Swapping side chains on a minibinder for a bacterial GAF domain protein

The target is a GAF domain-containing protein from bacteria, and the sequence here may be just one domain of it. The site consists of the loop at the start of the chain, the helix that follows, and a little of the loop beyond.

Target sequence: MTETLVLPETSDRATRYHALIPQIQALLQDEDDLIASLANTAAGLFQGLNVLWAGFYLVKHGGLVLGPFQGPIACTRIKLGDGVCGQSWAQRKTIIVDDVDDFPGHIACSAASKSEIVVPIIKQNQVVGVLDIDSIQPKNFSDIDRVALEDLSRILSTKF

The starting minibinder, 86 residues long: SKKQAEENSKEAISLVYKFLFLVNRFRQHVLHGNEDDHEKQARRLRRLLEQIRVAAKKTGLAEFSQAYREAKEKLKAALQLWKERQ

Predicted structure:
Amino acid sequence: MTETLVLPETSDRATRYHALIPQIQALLQDEDDLIASLANTAAGLFQGLNVLWAGFYLVKHGGLVLGPFQGPIACTRIKLGDGVCGQSWAQRKTIIVDDVDDFPGHIACSAASKSEIVVPIIKQNQVVGVLDIDSIQPKNFSDIDRVALEDLSRILSTKF
Amino acid sequence: SKKQAEENSKEAISLVYKFLFLVNRFRQHVLHGNEDDHEKQARRLRRLLEQIRVAAKKTGLAEFSQAYREAKEKLKAALQLWKERQ
């Protein structure tokens, strides 16, 4: 059984989020399990944004450990401050990378990635994980993505 | 104001997409014998349909009044499908 997103056929990014985010929220509303919530969110974002990779890293015992995702095989462990994910965790801020080749300390878990957005998931003033999305297109992410994905991350924080 | 009209439209759009996803999910769960609580799904869809009605009225735009009527017909069809499978 496959649950299918309803997406506008042609749309700018803001319009796409206006369709996509409510559907992910509806999927999450009656789900209280963390892994199920993250897994379906990753699938929704992967399908809805048509990106290379969408998924999560979870803060466990002083490091980031790979959580649910869609896309190519990824790094399983990332240290605080390492790469975009580790820096988002350390800075407690969303980081948008227009060109991964220009990002100091970038960790290339996939050679096909050209741009990336990482959003920290914060619960009770602590980063509990990060949402990571990679694209084969440079400059794929902007403040439009940041606003929408930070709103989503606040909802996801309630699942931790 | 123009800002208020944009916010009313965004609210209506959000509710319509949420509904469309959930009614499709409900139909699939009914068709495939999913063990999820169909009563709970139906109650949620009815509440959401009422929210769409209110939001569409706030916009004052025919396109959202039409979206409400289409949502209503989709729910009616989904509830009939469920009734037939009981």
């Amino acid at each position: 059984m496959t649950e299918t997103l309803v997406l506008p056929e042609t749309s700018d990014r803001a319009t796409r989020y206006h369709a996509l985010i409510p559907q992910i929220q509806a999927l999450l509303q009656d789900e209280d399990d963390l892994i199920a919530s993250l897994a379906n969110t990753a699938a929704g974002l992967f399908q809805g944004l048509n990106v290379l990779w969408a998924g999560f890293y979870l803060v466990k015992h002083g490091g980031l450990v790979l959580g649910p995702f869609q896309g190519p095989i990824a790094c399983t462990r990332i240290k605080l401050g390492d790469g975009v994910c580790g820096q988002s965790w350390a800075q407690r801020k969303t980081i948008i990378v227009d060109d991964v080749d220009d990002f100091p300390g970038h960790i290339a878990c996939s050679a096909a990635s050209k741009s990336e957005i990482v959003v920290p998931i914060i619960k009770q003033n602590q980063v509990v994980g990060v949402l990571d999305i990679d694209s084969i297109q440079p400059k794929n992410f902007s403040d439009i993505d940041r606003v929408a994905l930070e709103d989503l991350s606040r909802i996801l924080s309630t699942k931790f | 104001s123009k800002k208020q009209a944009e916010e009313n439209s965004k609210e209506a759009i959000s509710l319509v997409y949420k509904f469309l996803f959930l009614v499709n999910r409900f139909r699939q769960h009914v068709l495939h014998g999913n063990e999820d609580d169909h009563e709970k799904q139906a109650r949620r869809l009815r509440r959401l349909l009422e929210q769409i009605r209110v939001a569409a009225k706030k916009t004052g735009l025919a396109e959202f009044s039409q979206a409400y009527r289409e949502a209503k017909e989709k729910l009616k069809a989904a509830l009939q499908l469920w009734k037939e499978r009981q």

The binder's first helix lies along the site, while Lys40 and Arg44 on its second helix reach the area around target Asp30. Each design makes one swap in the parent sequence, meaning the best one so far. All structures and effects on binding are a model's presumably sensible guesses, and none has been measured.

What does R25P do in the binder's first helix?

Prediction: It is expected to reduce affinity greatly. Binder Arg25 rests against target Glu3 and forms a salt bridge with it, whereas the proline design has no reliable placement on the target. Proline removes the charge and lacks the backbone NH that a helix needs for hydrogen bonding, so it probably distorts the helix too.

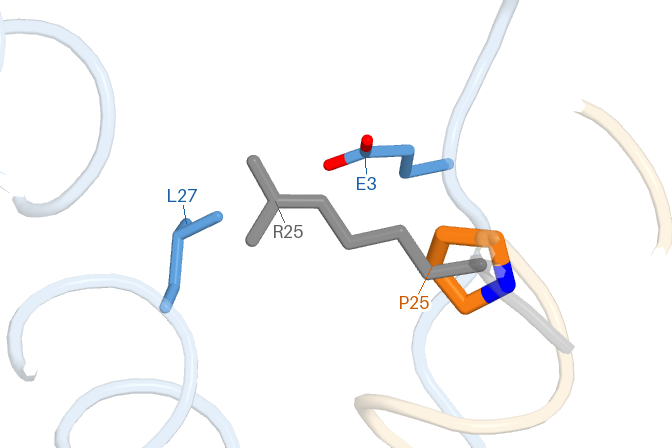
R25P overlaid on the parent's pose near target Glu3 and Leu27, with the old side chain gray, the new one orange and target residues blue. The close-ups each come from a single predicted structure, whose polar contacts are dashed; only those that persist from model to model count as bonds in the text.

How does Y17E fare, two turns earlier?

Prediction: This swap is expected to reduce affinity sharply. Binder Tyr17 sits against Val6 and Pro8 of the target's loop and Ala19 of its helix. With glutamate, the bound position becomes uncertain, likely because a charged group is a poor substitute for a ring on this nonpolar patch.

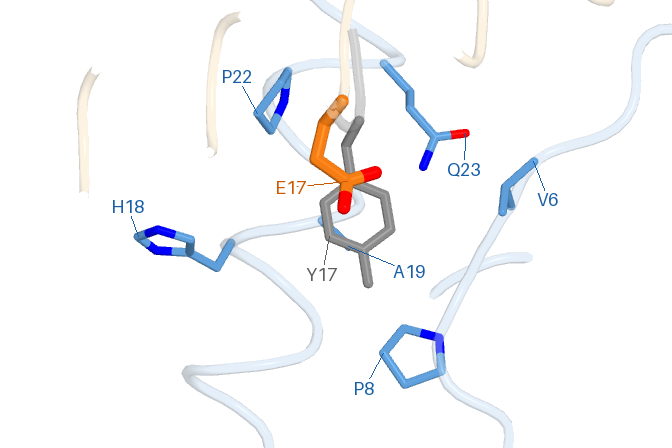
Y17E with target Val6, Pro8, His18, Ala19, Pro22 and Gln23.

What comes of K18R, which trades one positive side chain for another?

Prediction: Affinity is expected to stay about the same. Binder Lys18 leans on target Ala26, while arginine instead hydrogen bonds to target Gln29. The exchange appears to be even, and the parent sequence keeps lysine.

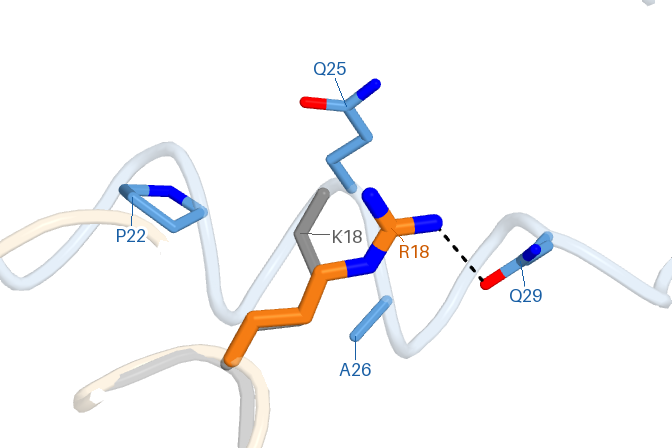
K18R with target Pro22, Gln25, Ala26 and Gln29.

What if K10A trims a lysine to a methyl group?

Prediction: The swap is expected to enhance affinity, and this design becomes the parent sequence. Both residues touch target His18. Nearby, binder Ser14 gains a hydrogen bond to that histidine's backbone, and binder Tyr17 now reaches target Leu7. Removing a long, charged side chain may let the helix settle more snugly.

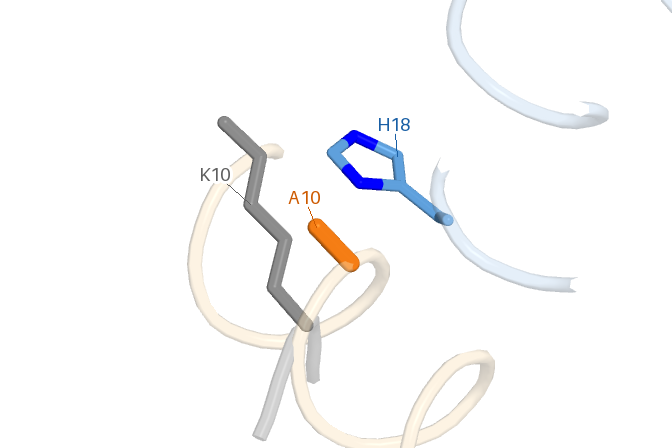
K10A beside target His18.

Does S1N, at the binder's tip, make a difference?

Prediction: No real change in affinity is expected, so serine stays. Neither serine nor asparagine makes lasting contact with the target from this loop position.

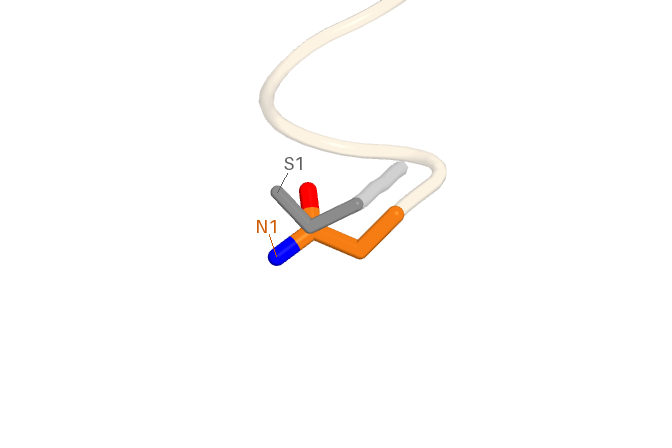
S1N, with no target residue close enough to draw.

What happens with F21T?

Prediction: It is expected to reduce affinity by a wide margin. Binder Phe21 spans Glu3 and Thr4 in the target's loop and Gln23, Ala26 and Leu27 in its helix. The threonine design yields no convincing complex, presumably because a short, polar side chain cannot fill that space.

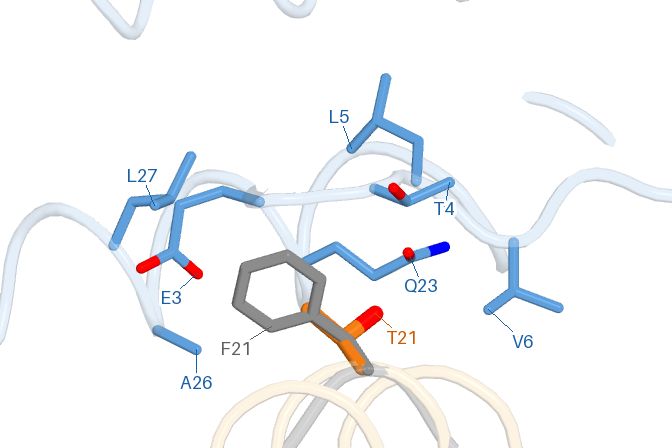
F21T overlaid on the parent's pose, with target residues including Glu3, Thr4, Gln23, Ala26 and Leu27.

How does the interface respond to S14D?

Prediction: Aspartate is expected to reduce affinity. It touches target Pro22 but gives up the hydrogen bond from binder Ser14 to the backbone of target His18. Binder Ala10 also loses that histidine, and binder Tyr17 gains target Gln23 while losing Leu7 and Pro8. A charged aspartate cannot donate a hydrogen bond as serine does, and it seems to shift its neighbors.

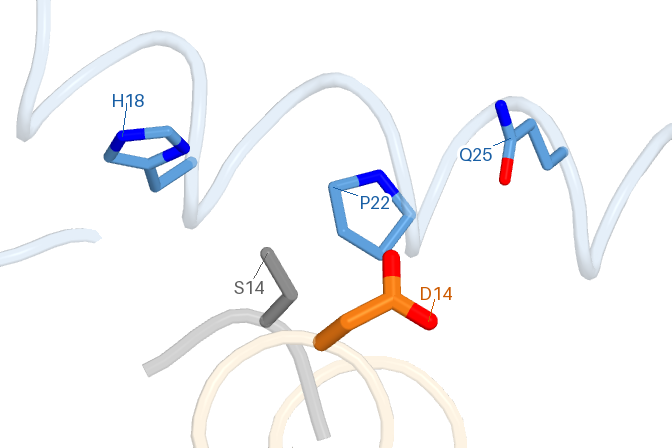
S14D with target His18, Pro22 and Gln25.

And S14Q at the same position?

Prediction: Affinity is expected to hold roughly steady, and serine is kept. Glutamine replaces the bond to the target's backbone with a hydrogen bond to His18 itself, and lies against target His18 and Pro22. Taken with aspartate, this suggests that a neutral hydrogen bond donor matters more here than small size.

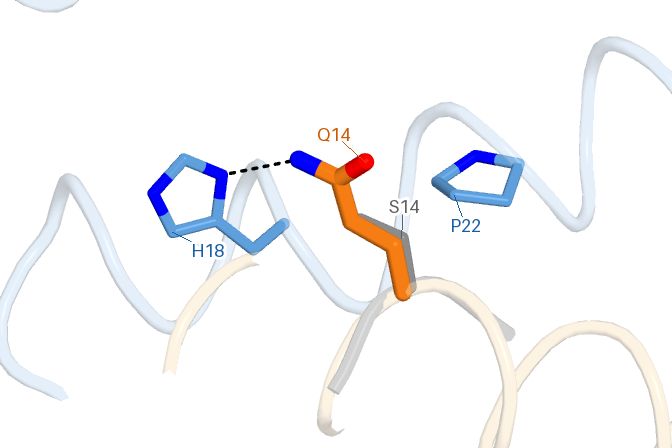
S14Q with target His18 and Pro22.

What does F21D do, putting an acid in place of the ring?

Prediction: This design is expected to reduce affinity severely. Where binder Phe21 bridges the target's loop and helix, aspartate leaves the model with no dependable arrangement. Its charge may repel target Glu3, but neutral threonine also fares badly, so the missing ring is the likelier shared cause.

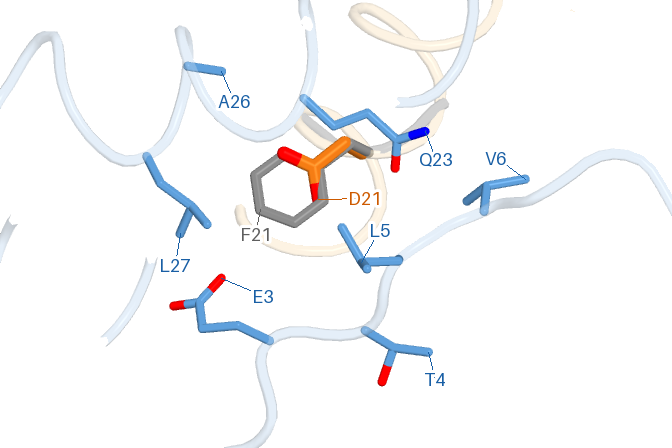
F21D overlaid on the parent's pose, with target residues including Glu3, Thr4, Gln23, Ala26 and Leu27.

What about S9R, early in the first helix?

Prediction: Arginine is expected to enhance affinity, and it joins Ala10 in the parent sequence. Binder Ser9 has no consistent contact with the target, but Arg9 hydrogen bonds to Thr15 near the start of the target's helix. Its length probably lets it cross a gap that serine cannot.

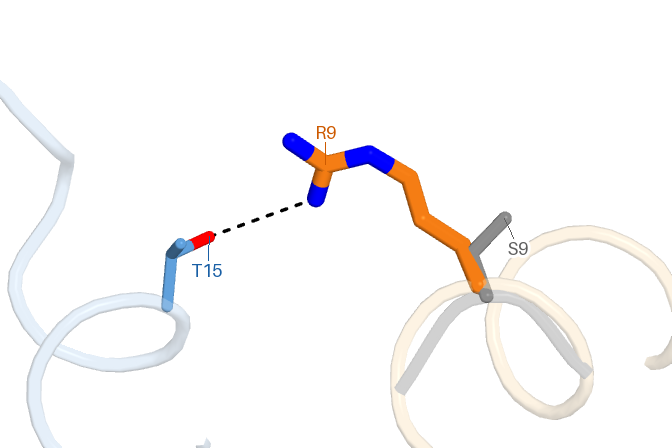
S9R beside target Thr15.

How does Y17M, a flexible nonpolar replacement, compare?

Prediction: It is expected to reduce affinity drastically. Binder Tyr17 covers target Val6, Leu7, Pro8 and Ala19, and with methionine the binder can no longer be placed with any certainty. Since glutamate and methionine both fall far short, the patch seems to need tyrosine's broad, rigid shape as well as a nonpolar surface.

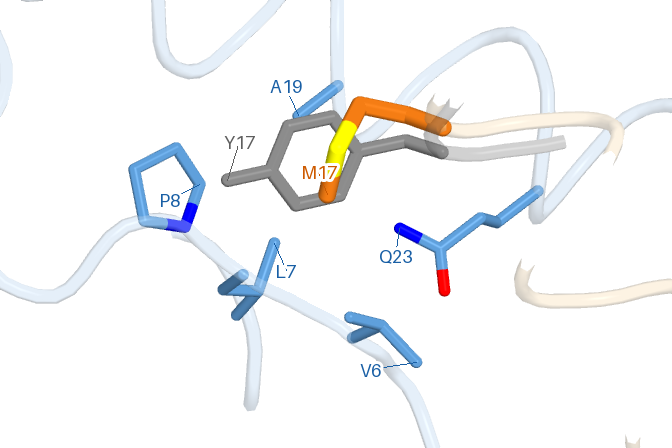
Y17M with target Val6, Leu7, Pro8, Ala19 and Gln23.

What follows from R25K?

Prediction: Little change in affinity is expected, and arginine remains. Lysine still lies against target Glu3, though without the salt bridge. That bridge therefore looks dispensable, and the proline result more likely reflects a disturbed helix or the loss of a long, positive side chain.

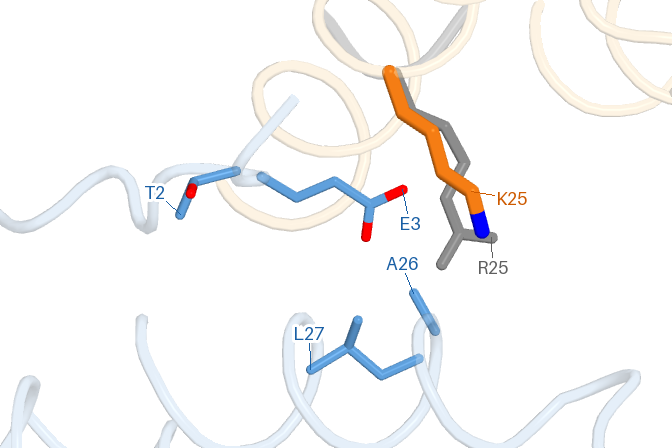
R25K with target Thr2, Glu3, Ala26 and Leu27.

What is the effect of I13T?

Prediction: The swap is expected to reduce affinity. Binder Ile13 nestles against target His18 and Ala19, while threonine only grazes these and Thr15. The hydrogen bond from binder Arg9 to target Thr15 also disappears. Threonine is branched like isoleucine, but is probably too small and polar to hold this stretch together.

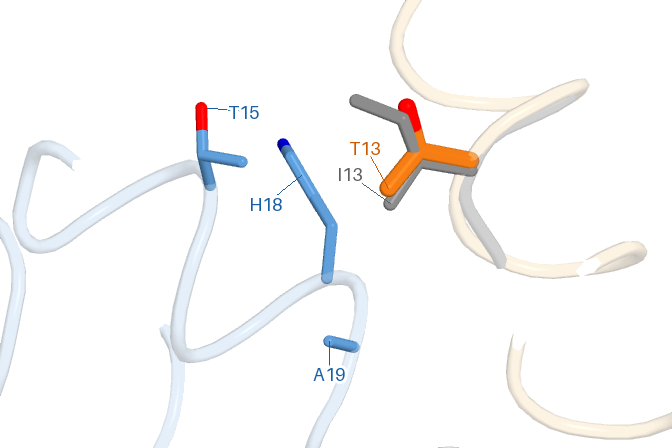
I13T with target Thr15, His18 and Ala19.

What if I13R puts a longer side chain there?

Prediction: This too is expected to reduce affinity. Arginine trades isoleucine's packing for a hydrogen bond to target His18. Meanwhile, binder Arg9 loses target Thr15, and binder Ala10 and Ser14 lose their contacts with target His18. Both swaps at this position point to a preference for a compact hydrophobic residue.

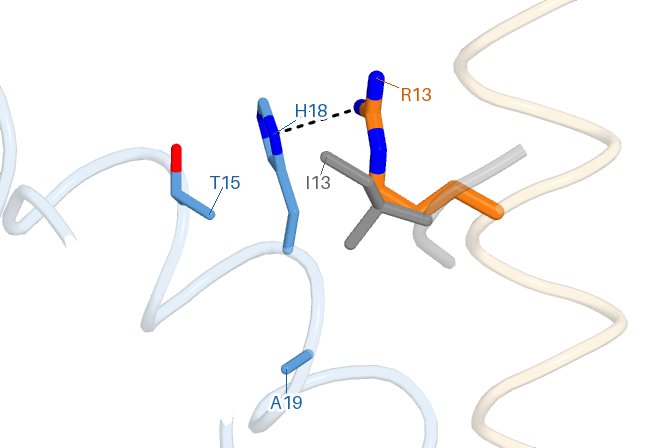
I13R with target Thr15, His18 and Ala19.

How does K18L turn out?

Prediction: Leucine is expected to enhance affinity, and it is carried into the parent sequence. Binder Lys18 by now only brushes target Pro22, Gln23 and Gln29, whereas Leu18 sits against Pro22, and binder Ile13 gains contact with target Thr15. There are losses as well: binder Phe21 and Leu22 let go of target Ala26, and binder Arg44 loses its salt bridge to target Asp30. Given that arginine changes little here, a nonpolar partner for the proline ring is the plausible benefit.

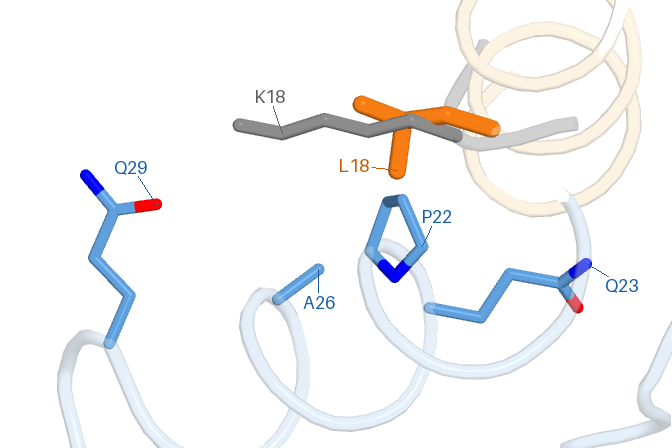
K18L with target Pro22, Gln23, Ala26 and Gln29.

What does a polar amide bring in A10N?

Prediction: Affinity is expected to be essentially unchanged, so alanine stays. Asparagine keeps the contact with target His18 and adds a hydrogen bond to it, while binder Gln28 picks up target Met1. The new bond may only repay the cost of taking the amide away from water.

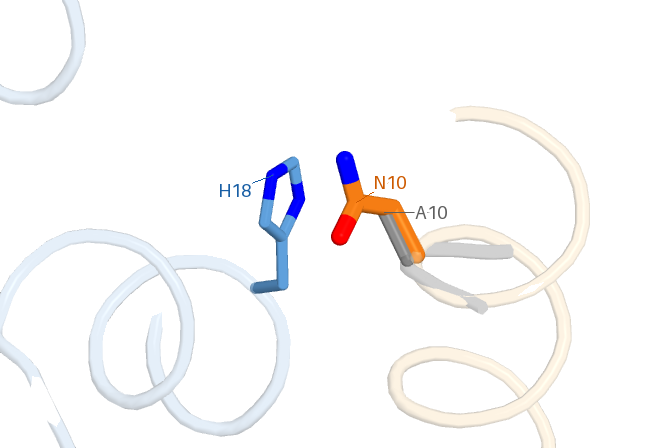
A10N beside target His18.

Does H32N, far along the first helix, matter?

Prediction: It is expected to leave affinity about where it is, and is not adopted. Binder His32 has no persistent target contact in this parent, and asparagine merely skims target Met1. Binder Phe21 regains target Ala26, with no evident benefit.

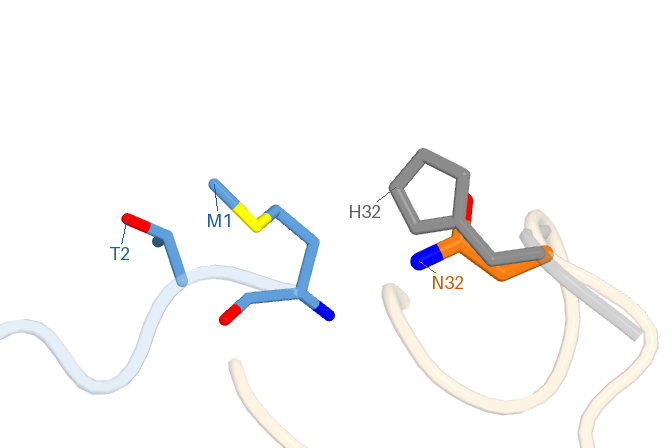
H32N with target Met1 and Thr2.

What happens when A10L adds nonpolar bulk?

Prediction: The swap is expected to enhance affinity, and it enters the parent sequence. Binder Ala10 touches only target His18, while Leu10 lies against both Thr15 and His18. Binder Phe21 also recovers target Ala26, but H32N does that without a gain, so leucine's own packing is the likelier explanation. Of the residues tried here, it offers the most nonpolar surface without a charged or polar tip.

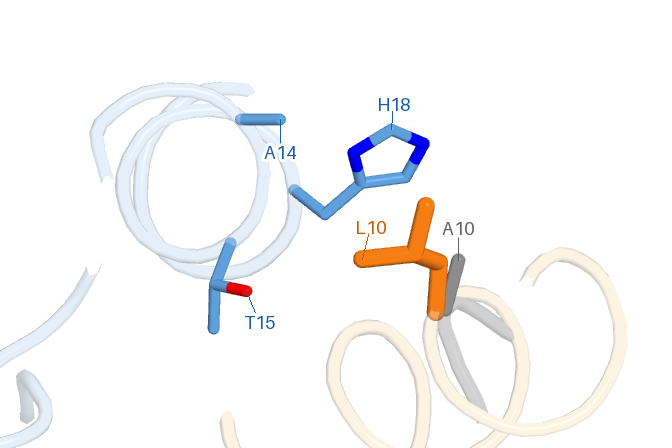
A10L with target Ala14, Thr15 and His18.

The best design overall carries S9R, K10L (by way of alanine) and K18L. Together these are expected to enhance affinity greatly over the start, and the interface is predicted with confidence.

Final sequence: SKKQAEENRLEAISLVYLFLFLVNRFRQHVLHGNEDDHEKQARRLRRLLEQIRVAAKKTGLAEFSQAYREAKEKLKAALQLWKERQ

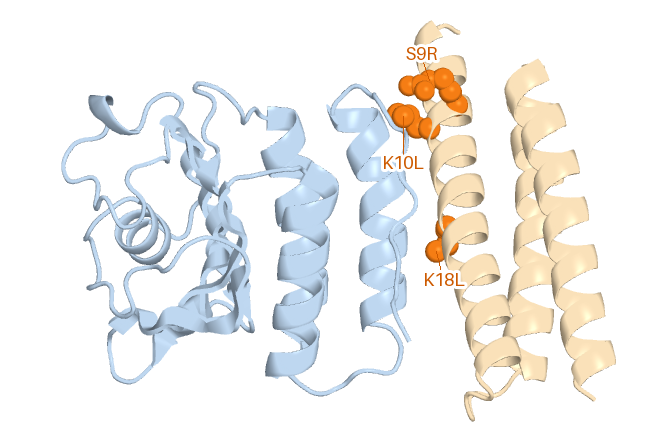
The final complex, with the target pale blue, the binder pale orange and the side chains changed by S9R, K10L and K18L as orange spheres.

For this target, the predictions favor an unbroken binder helix with two aromatic anchors bridging the target's loop and helix. Binder Tyr17 covers target Val6, Leu7, Pro8 and Ala19, and binder Phe21 fits among target Glu3, Thr4, Gln23, Ala26 and Leu27. Along the target's helix, they favor branched hydrophobic side chains: binder Leu10 against Thr15 and His18, binder Ile13 against Thr15 and Ala19, and binder Leu18 against Pro22.

Among the polar positions, the predictions favor binder Arg9 reaching to target Thr15, a neutral hydrogen bond donor such as serine or glutamine at binder position 14, and either arginine or lysine at binder position 25, beside target Glu3. They argue against replacing either anchor with a smaller, nonaromatic residue, and against giving the binder a polar or charged side chain at position 13, aspartate at 14 or proline at 25. An added hydrogen bond does not reliably raise predicted affinity, particularly when it displaces nonpolar packing.